Antibody substitutions at the surface of a Budvicia lysozyme inhibitor

The target, a lysozyme inhibitor from Budvicia, has the sequence: MKKLMLGLALVTLVGCNAAKTEKTTTETLIYYQCGNQPLDIRLDKEAQQVSVIIDGNEQHLRQVVSASGAQYSNAYYTFWSKGDSAMILRGTTIILNDCKLVP

The starting design is an antibody Fv with the sequence: VH: QVQLQESGPGLVKPSETLSLTCTVSGYSVSSFRNWGWIRQPPGKGLEWIGSILSGRIPYYNPSLKTRVTISVDTSKNQFSLKLSSVTAADTAVYYCARLVNRARSIEGDATIYVDIWGQGTMVTVSS VL: QSALTQPPSASGSPGQSVTISCTGTSSDVDGYDSVSWYQQHPGKAPKLMIYEVSKRPSGVPDRFSGSKSGNTASLTVSGLQAEDEADYYCSSRAGNNRLVFGGGTKLTVL

The two are predicted to dock like this:
Amino acid sequence: MKKLMLGLALVTLVGCNAAKTEKTTTETLIYYQCGNQPLDIRLDKEAQQVSVIIDGNEQHLRQVVSASGAQYSNAYYTFWSKGDSAMILRGTTIILNDCKLVP
Amino acid sequence: QVQLQESGPGLVKPSETLSLTCTVSGYSVSSFRNWGWIRQPPGKGLEWIGSILSGRIPYYNPSLKTRVTISVDTSKNQFSLKLSSVTAADTAVYYCARLVNRARSIEGDATIYVDIWGQGTMVTVSS
Amino acid sequence: QSALTQPPSASGSPGQSVTISCTGTSSDVDGYDSVSWYQQHPGKAPKLMIYEVSKRPSGVPDRFSGSKSGNTASLTVSGLQAEDEADYYCSSRAGNNRLVFGGGTKLTVL
């Protein structure tokens, strides 16, 4: 049930939450511009996961095998990057295209 | 050309909430991703308070995290700081800031620095 | 206990060079390729002098230079002038997108 938190949890009464040694995510922020729309990617390299807001909702996408570039997916969305370019797909439909890395 | 100006009460009573607004001139707050706050107690060094990514994702100094809220109001071209339950230790000059925080590529190393500083406003916490 | 350690003071005579060090003392500091330096005159806001270790913003004289070796970044001010007398802060990234500052170095021009 709480295996996701690495189990240090709760029982400690004294430094309770502070002693609850949660795995700290380290995010790298990467920005794309897709025409007039910004696309902000929050990458956790250790977890091989990106977090991205799509239509106002935060999505968590895990890295999957890709023959070209890097792909991160969940059940609904894919973030696909190659070089300085990227796109977002819903299923197999491109919903955000021509995204260029902002230096 | 781009200017940041802090505003808010210069005197705040202990246990109350410190509330500051940063007005951005010559630039749209929505055209840059990271905005934040830094403070400096009198005669002391600089302390990062936190920042907010695109008005949605905050990153706070762990020592202040439970008391800090940073938000963006794009309609007024402003962003703000609220620091709750203040004590004398919160007496400082408060600076708003535009921050660069990004990696230069998906494989690149991250960079973070303060691009533009506000002018600073002194806030004293006193009875 | 800053995660970045600077000497509390430095000094030099006009025309000389002075180097201010900034050393990471915590494994949590992971931005050695993103060290930045700020100059602060009394009563004024800090000003960005160096970013990404060695880059200068437009308008910063080239007598300000930055470098790094391992966990130590350095700001060198050559050809010291009276107006260089100020406090200097280094800054770097720490985990969780934190910005951390060194304790500051007061530079005195003799």

The site centres on the target strand from T28 to Y32, together with T24 to E27 before it, the neighbouring stretch from D40 to K45, and L101 to P103 at the C-terminus. Antibody residues are marked heavy or light and numbered sequentially along each chain; unmarked residues belong to the target. Initially, heavy R33 forms a salt bridge with D40, heavy L53 lies against L29, Y31 and R42, and CDR-H3 runs beside the central strand, where heavy A103 and L29 share a backbone hydrogen bond. All structures and effects on binding here are computed from predicted complexes, and none is measured. Each mutant is compared with the template, the best design up to that point.

The mutant combining heavy L53Y, Y59N, R102K and R104S scores far below the template. In the starting design, heavy L53 and heavy Y59 both cover L29, heavy Y59 hydrogen-bonds to E27, heavy R102 reaches Y31 and P103, and heavy R104 only grazes L101. The mutant cannot be placed reliably, and no single substitution can be blamed.

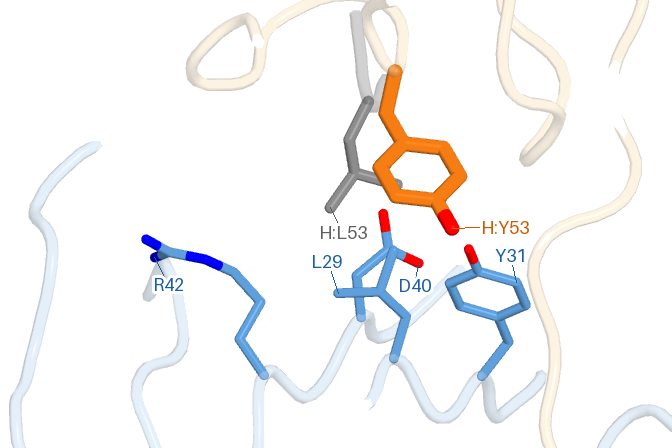
Heavy L53Y is laid onto the earlier pose near L29, Y31, D40 and R42, with the old side chain gray, the new one orange and target residues blue. These views use one predicted model apiece and draw its polar contacts as dashes; some don't hold up in repeat predictions, and the text doesn't count them.

Heavy S105G and E107D with light D30G and N96G are predicted to boost binding. Heavy G105 and heavy D107 remain marginal contacts, while the light-chain glycines give up contacts with T26 and T24. The pose shifts, bringing heavy F32 of CDR-H1 against L29 and D40, with a backbone hydrogen bond to Y31, as heavy N34 and heavy L53 let go of Y31. This new seating may explain the gain, and all four substitutions enter the template.

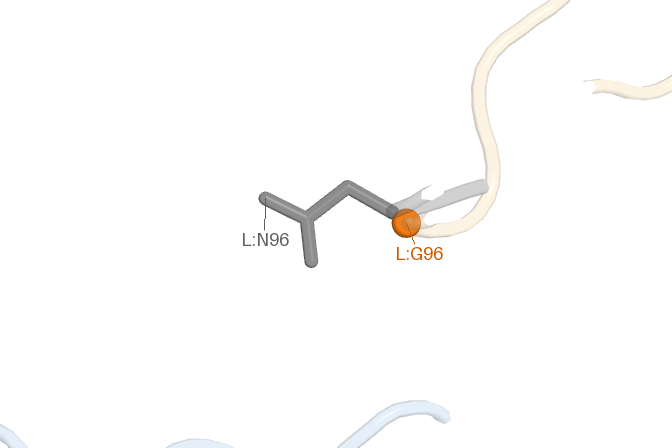
Light N96G is shown with the old binder laid onto the new pose and no target residue close enough to draw.

Together, heavy F32W, Y59D, A103S and I106N are predicted to diminish binding greatly, and no dependable pose emerges. Heavy I106 normally rests among I30, L43 and Y72, a largely nonpolar setting that should suit asparagine poorly. Tryptophan might also crowd the place of heavy F32, but these effects cannot be separated.

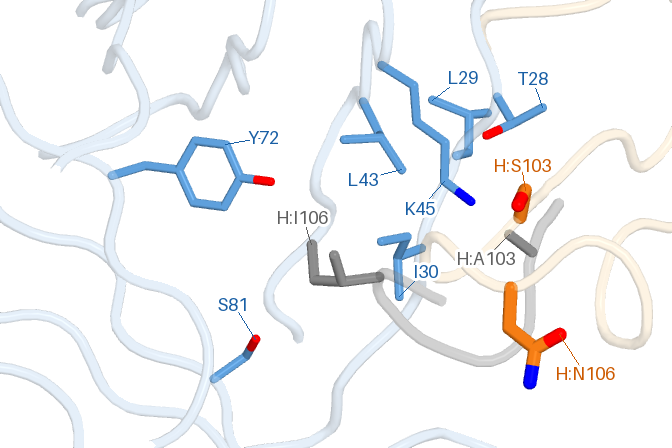
Heavy I106N and A103S are laid onto the earlier pose near T28, L29, I30, L43, K45 and Y72.

On its own, heavy R104Y scores above the template. Where arginine only brushes L101, the tyrosine ring lies against L101 and P103, plausibly a better partner for these nonpolar side chains. Heavy R56 also gains a salt bridge with E58, although heavy R33 leaves Y31 and heavy R102 loses its hydrogen bond to P103. The tyrosine is carried forward.

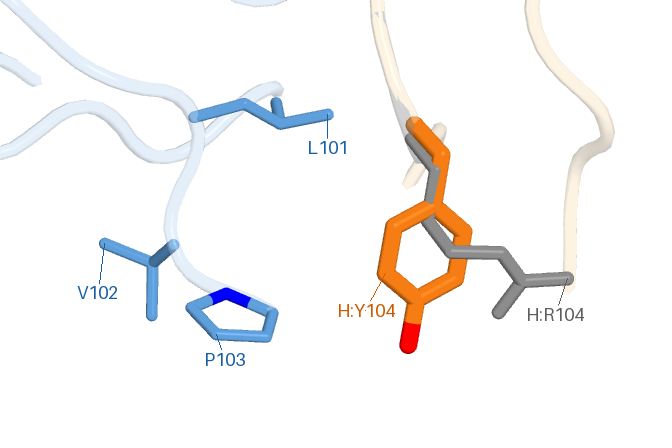
Heavy R104Y is shown beside L101, V102 and P103.

Heavy Y104V is predicted to be very harmful. The ring that meets L101 and P103 is gone, and the model finds no convincing placement. Hydrophobicity alone seems insufficient here, perhaps because valine is too short.

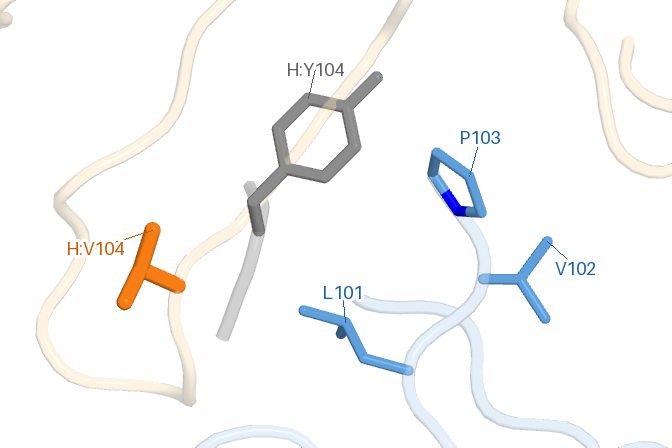
Heavy Y104V is shown beside L101, V102 and P103.

Pairing heavy Y60V with N101F yields a mutant that scores far below the template and has an uncertain pose. Heavy Y60 has no lasting target contact, whereas heavy N101 hydrogen-bonds to T28 and to the L29 backbone. Losing its polar side chain is the likelier cause, though heavy Y60 could matter to the antibody's own structure.

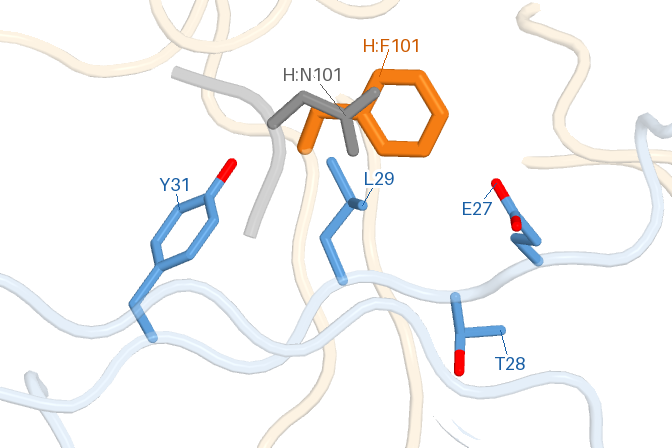
Heavy N101F is shown with E27, T28, L29 and Y31.

The reversion heavy G105S is predicted to diminish binding sharply. Glycine skims I30, Y32 and L101, and serine skims only I30. Further away, the hydrogen bonds from heavy I106 to K45 and from light N97 to E27 disappear, as does the contact of heavy Y59 with T25. Glycine probably allows a loop shape or close approach that serine hinders.

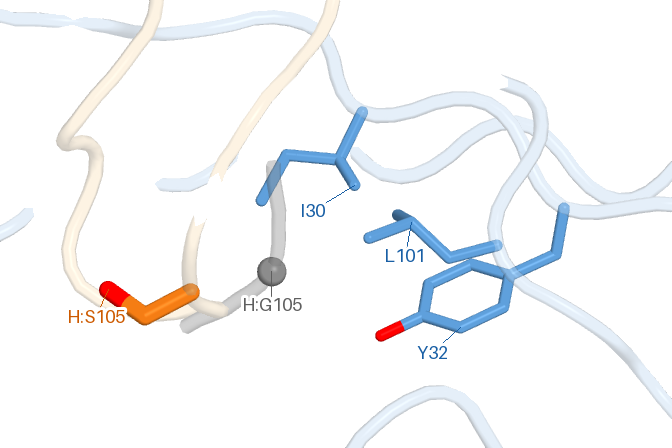
Heavy G105S is shown near I30, Y32 and L101.

With heavy N101Y and I106L, the design scores far below the template. The tyrosine bonds to the L29 backbone but lacks the asparagine's bonds to T28. Leucine keeps I30, Y72 and F79, trades A70 for S81, and drops the backbone bond to K45. The pose shifts and heavy F32 leaves L29, Y31 and D40, with the share of each substitution unresolved.

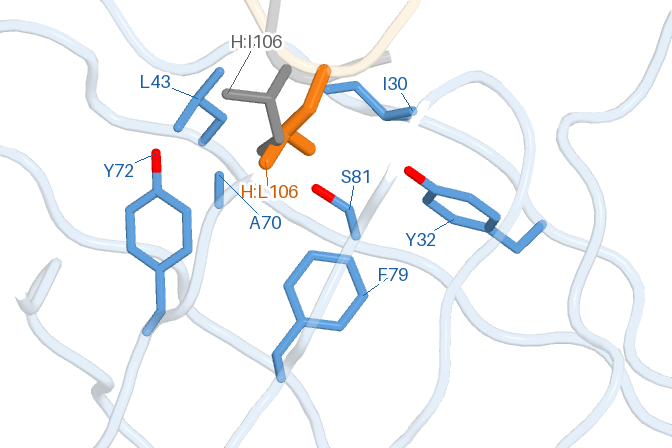
Heavy I106L is shown among I30, Y32, L43, A70, Y72, F79 and S81.

Heavy N101R alone is predicted to be severely harmful. Arginine bonds to the L29 backbone and lies against Y31, but the bonds to T28 vanish and the antibody adopts a different pose. Taken with the phenylalanine and tyrosine mutants, this suggests that the position needs a compact polar side chain that fits beside the strand.

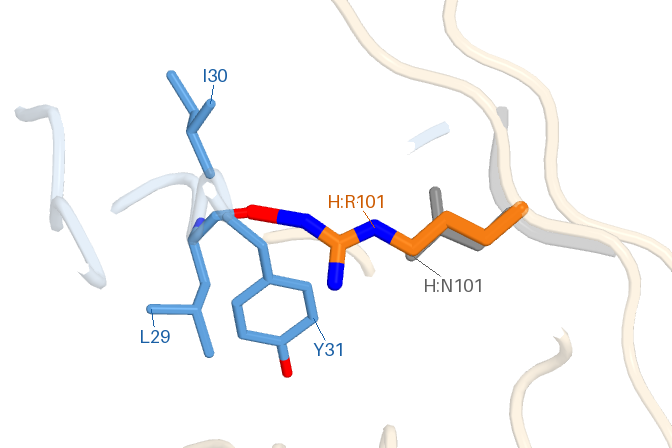
Heavy N101R is shown near L29, I30 and Y31, with the old binder laid onto the new pose.

The combination of heavy N34E and light G95R is predicted to be helpful. Heavy N34 only grazes L29, and neither new side chain holds a steady target contact. Light N97 gains contact with T25, but the contacts otherwise leave the improvement unexplained. Both substitutions join the template.

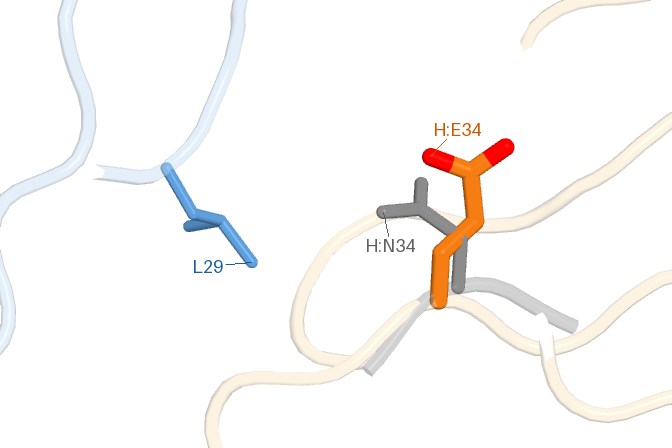
Heavy N34E is shown with L29.

Heavy R102G scores far below the template. The arginine lies along Y31 and hydrogen-bonds to the V102 backbone, while its own backbone bonds to T28. Glycine removes the side-chain contacts and may loosen the loop, which would account for the lack of a reliable pose.

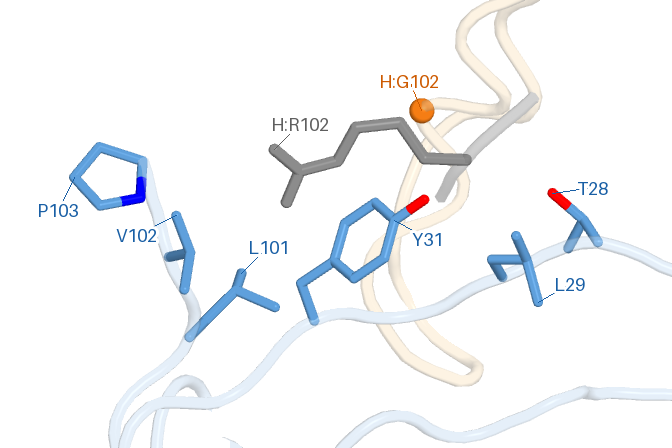
Heavy R102G is laid onto the earlier pose near T28, L29, Y31 and L101 to P103.

Introducing heavy L53F and Y104W is predicted to diminish binding. Phenylalanine keeps the leucine's contacts with L29 and R42 but exchanges E27 for Y31 and D40, and tryptophan makes only glancing contact with L101. In the shifted pose, heavy R33 regains its salt bridge with D40 while heavy F32 loses L29, Y31 and D40. Either larger side chain could be responsible.

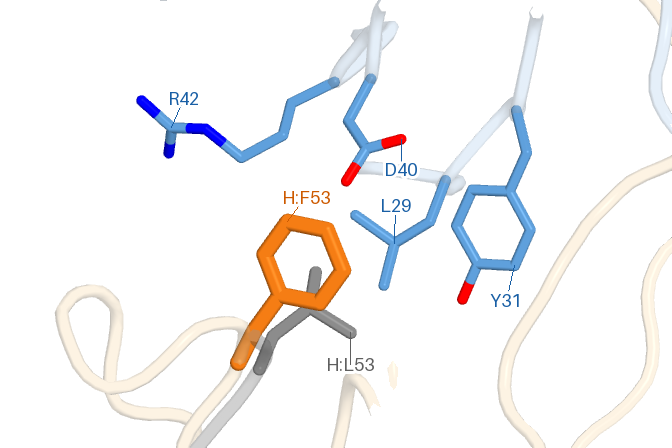
Heavy L53F is shown near L29, Y31, D40 and R42, with the old binder laid onto the new pose.

Restoring arginine through heavy Y104R gives a mutant that scores far below the template. Firm contact with L101 becomes slight, and the pose again shifts so that heavy R33 takes over D40 from heavy F32. The tyrosine therefore seems to steady the pose well beyond its own patch.

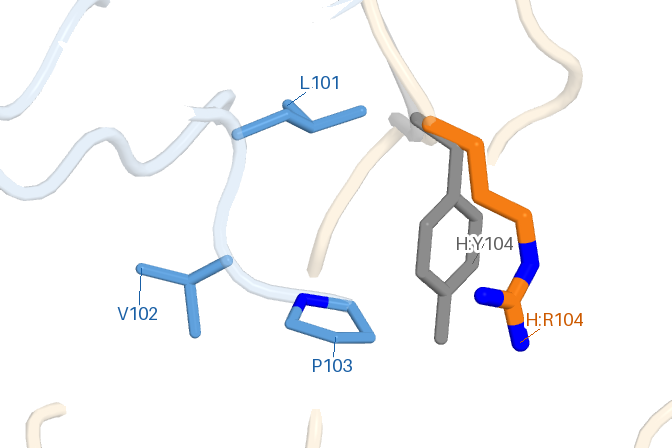
Heavy Y104R is shown beside L101, V102 and P103.

Heavy S54K, I57T and D107E with light N97D are predicted to be highly harmful, leaving no trustworthy pose. In the template, heavy S54 hydrogen-bonds to R42, heavy I57 meets T24 and E27, heavy D107 forms a salt bridge with K45, and light N97 lies against T25 and T26 and bonds to the E27 backbone. Lysine near R42 and aspartate near E27 could both be repelled, but neither is tested alone.

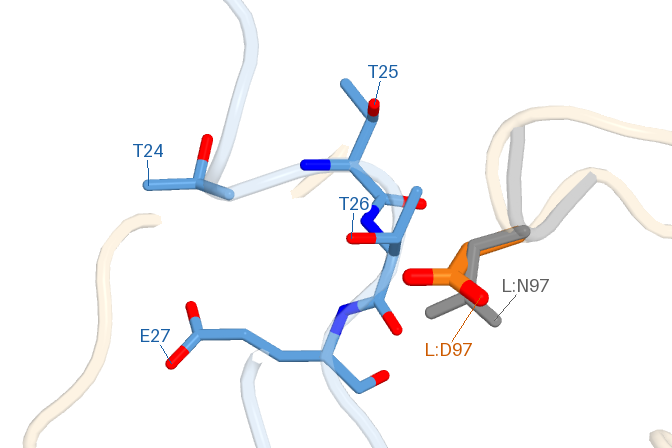
Light N97D is laid onto the earlier pose beside T24, T25, T26 and E27.

The mutant carrying heavy S54E and A103F scores far below the template and cannot be placed with confidence. Glutamate might be expected to complement R42, but it is much longer than the serine that bonds there. Phenylalanine adds bulk where heavy A103 pairs with the L29 backbone, so poor fit at either position is plausible.

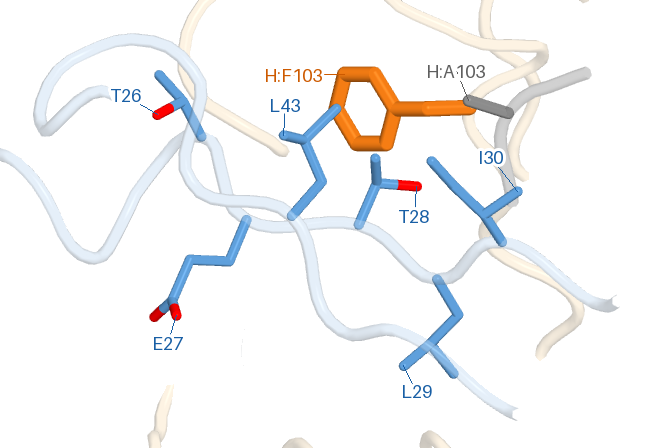
Heavy A103F is laid onto the earlier pose near T26 to I30 and L43.

Heavy F32Q with A103R is predicted to diminish binding. Glutamine keeps D40 and the backbone bond to Y31 but loses the ring's nonpolar contacts with L29 and I53. Arginine preserves the L29 backbone bond and adds a bond to T28, yet brings its positive charge close to K45. The pose shifts, heavy N101 loses its bonds to T28, and both substitutions may contribute.

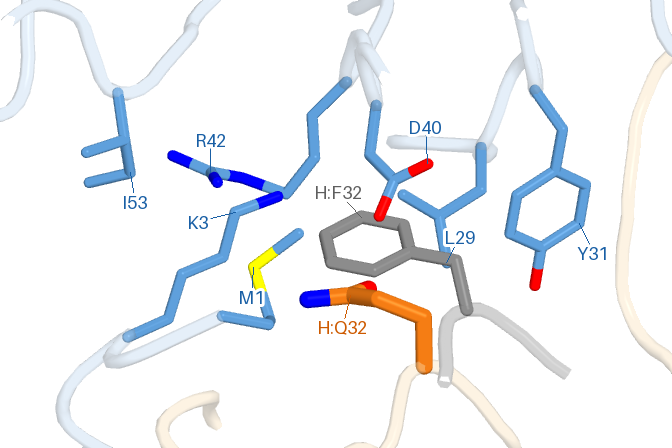
Heavy F32Q is shown with L29, Y31, D40, R42 and I53 among the surrounding target residues.

The best design overall carries heavy N34E, R104Y, S105G and E107D with light D30G, G95R and N96G. It scores far above the starting design, and its interface is predicted with confidence.

Its sequence is: VH: QVQLQESGPGLVKPSETLSLTCTVSGYSVSSFREWGWIRQPPGKGLEWIGSILSGRIPYYNPSLKTRVTISVDTSKNQFSLKLSSVTAADTAVYYCARLVNRAYGIDGDATIYVDIWGQGTMVTVSS VL: QSALTQPPSASGSPGQSVTISCTGTSSDVGGYDSVSWYQQHPGKAPKLMIYEVSKRPSGVPDRFSGSKSGNTASLTVSGLQAEDEADYYCSSRARGNRLVFGGGTKLTVL

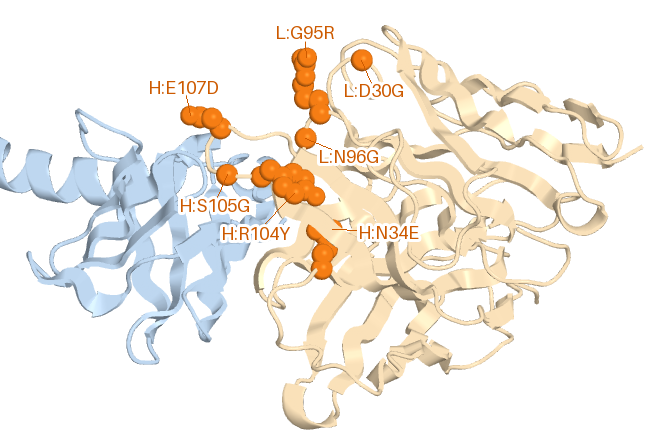
The final complex is shown with the target pale blue, the binder pale orange and the side chains that differ from the start as orange spheres.

The predictions favor a binder whose CDR-H3 hydrogen-bonds along T28 and L29. Substitutions made singly support a compact polar asparagine at heavy 101, arginine at heavy 102 to reach Y31 and V102, tyrosine at heavy 104 against L101, and glycine at heavy 105.

Other preferences rest on contacts and combined substitutions, and are less certain. They include a small residue at heavy 103, isoleucine at heavy 106 among I30, A70, Y72 and F79, and aspartate at heavy 107 opposite K45. Heavy F32 and heavy L53 supply nonpolar cover for L29, heavy S54 and light N97 offer neutral hydrogen bonds to R42 and the E27 backbone, and heavy R56 pairs with E58. The predictions disfavor large residues at heavy 101, shortening heavy 102 or heavy 104, and even a small side chain at heavy 105. More tentatively, they warn against like charges beside E27, R42 or K45 and against changes that pull heavy F32 away from L29.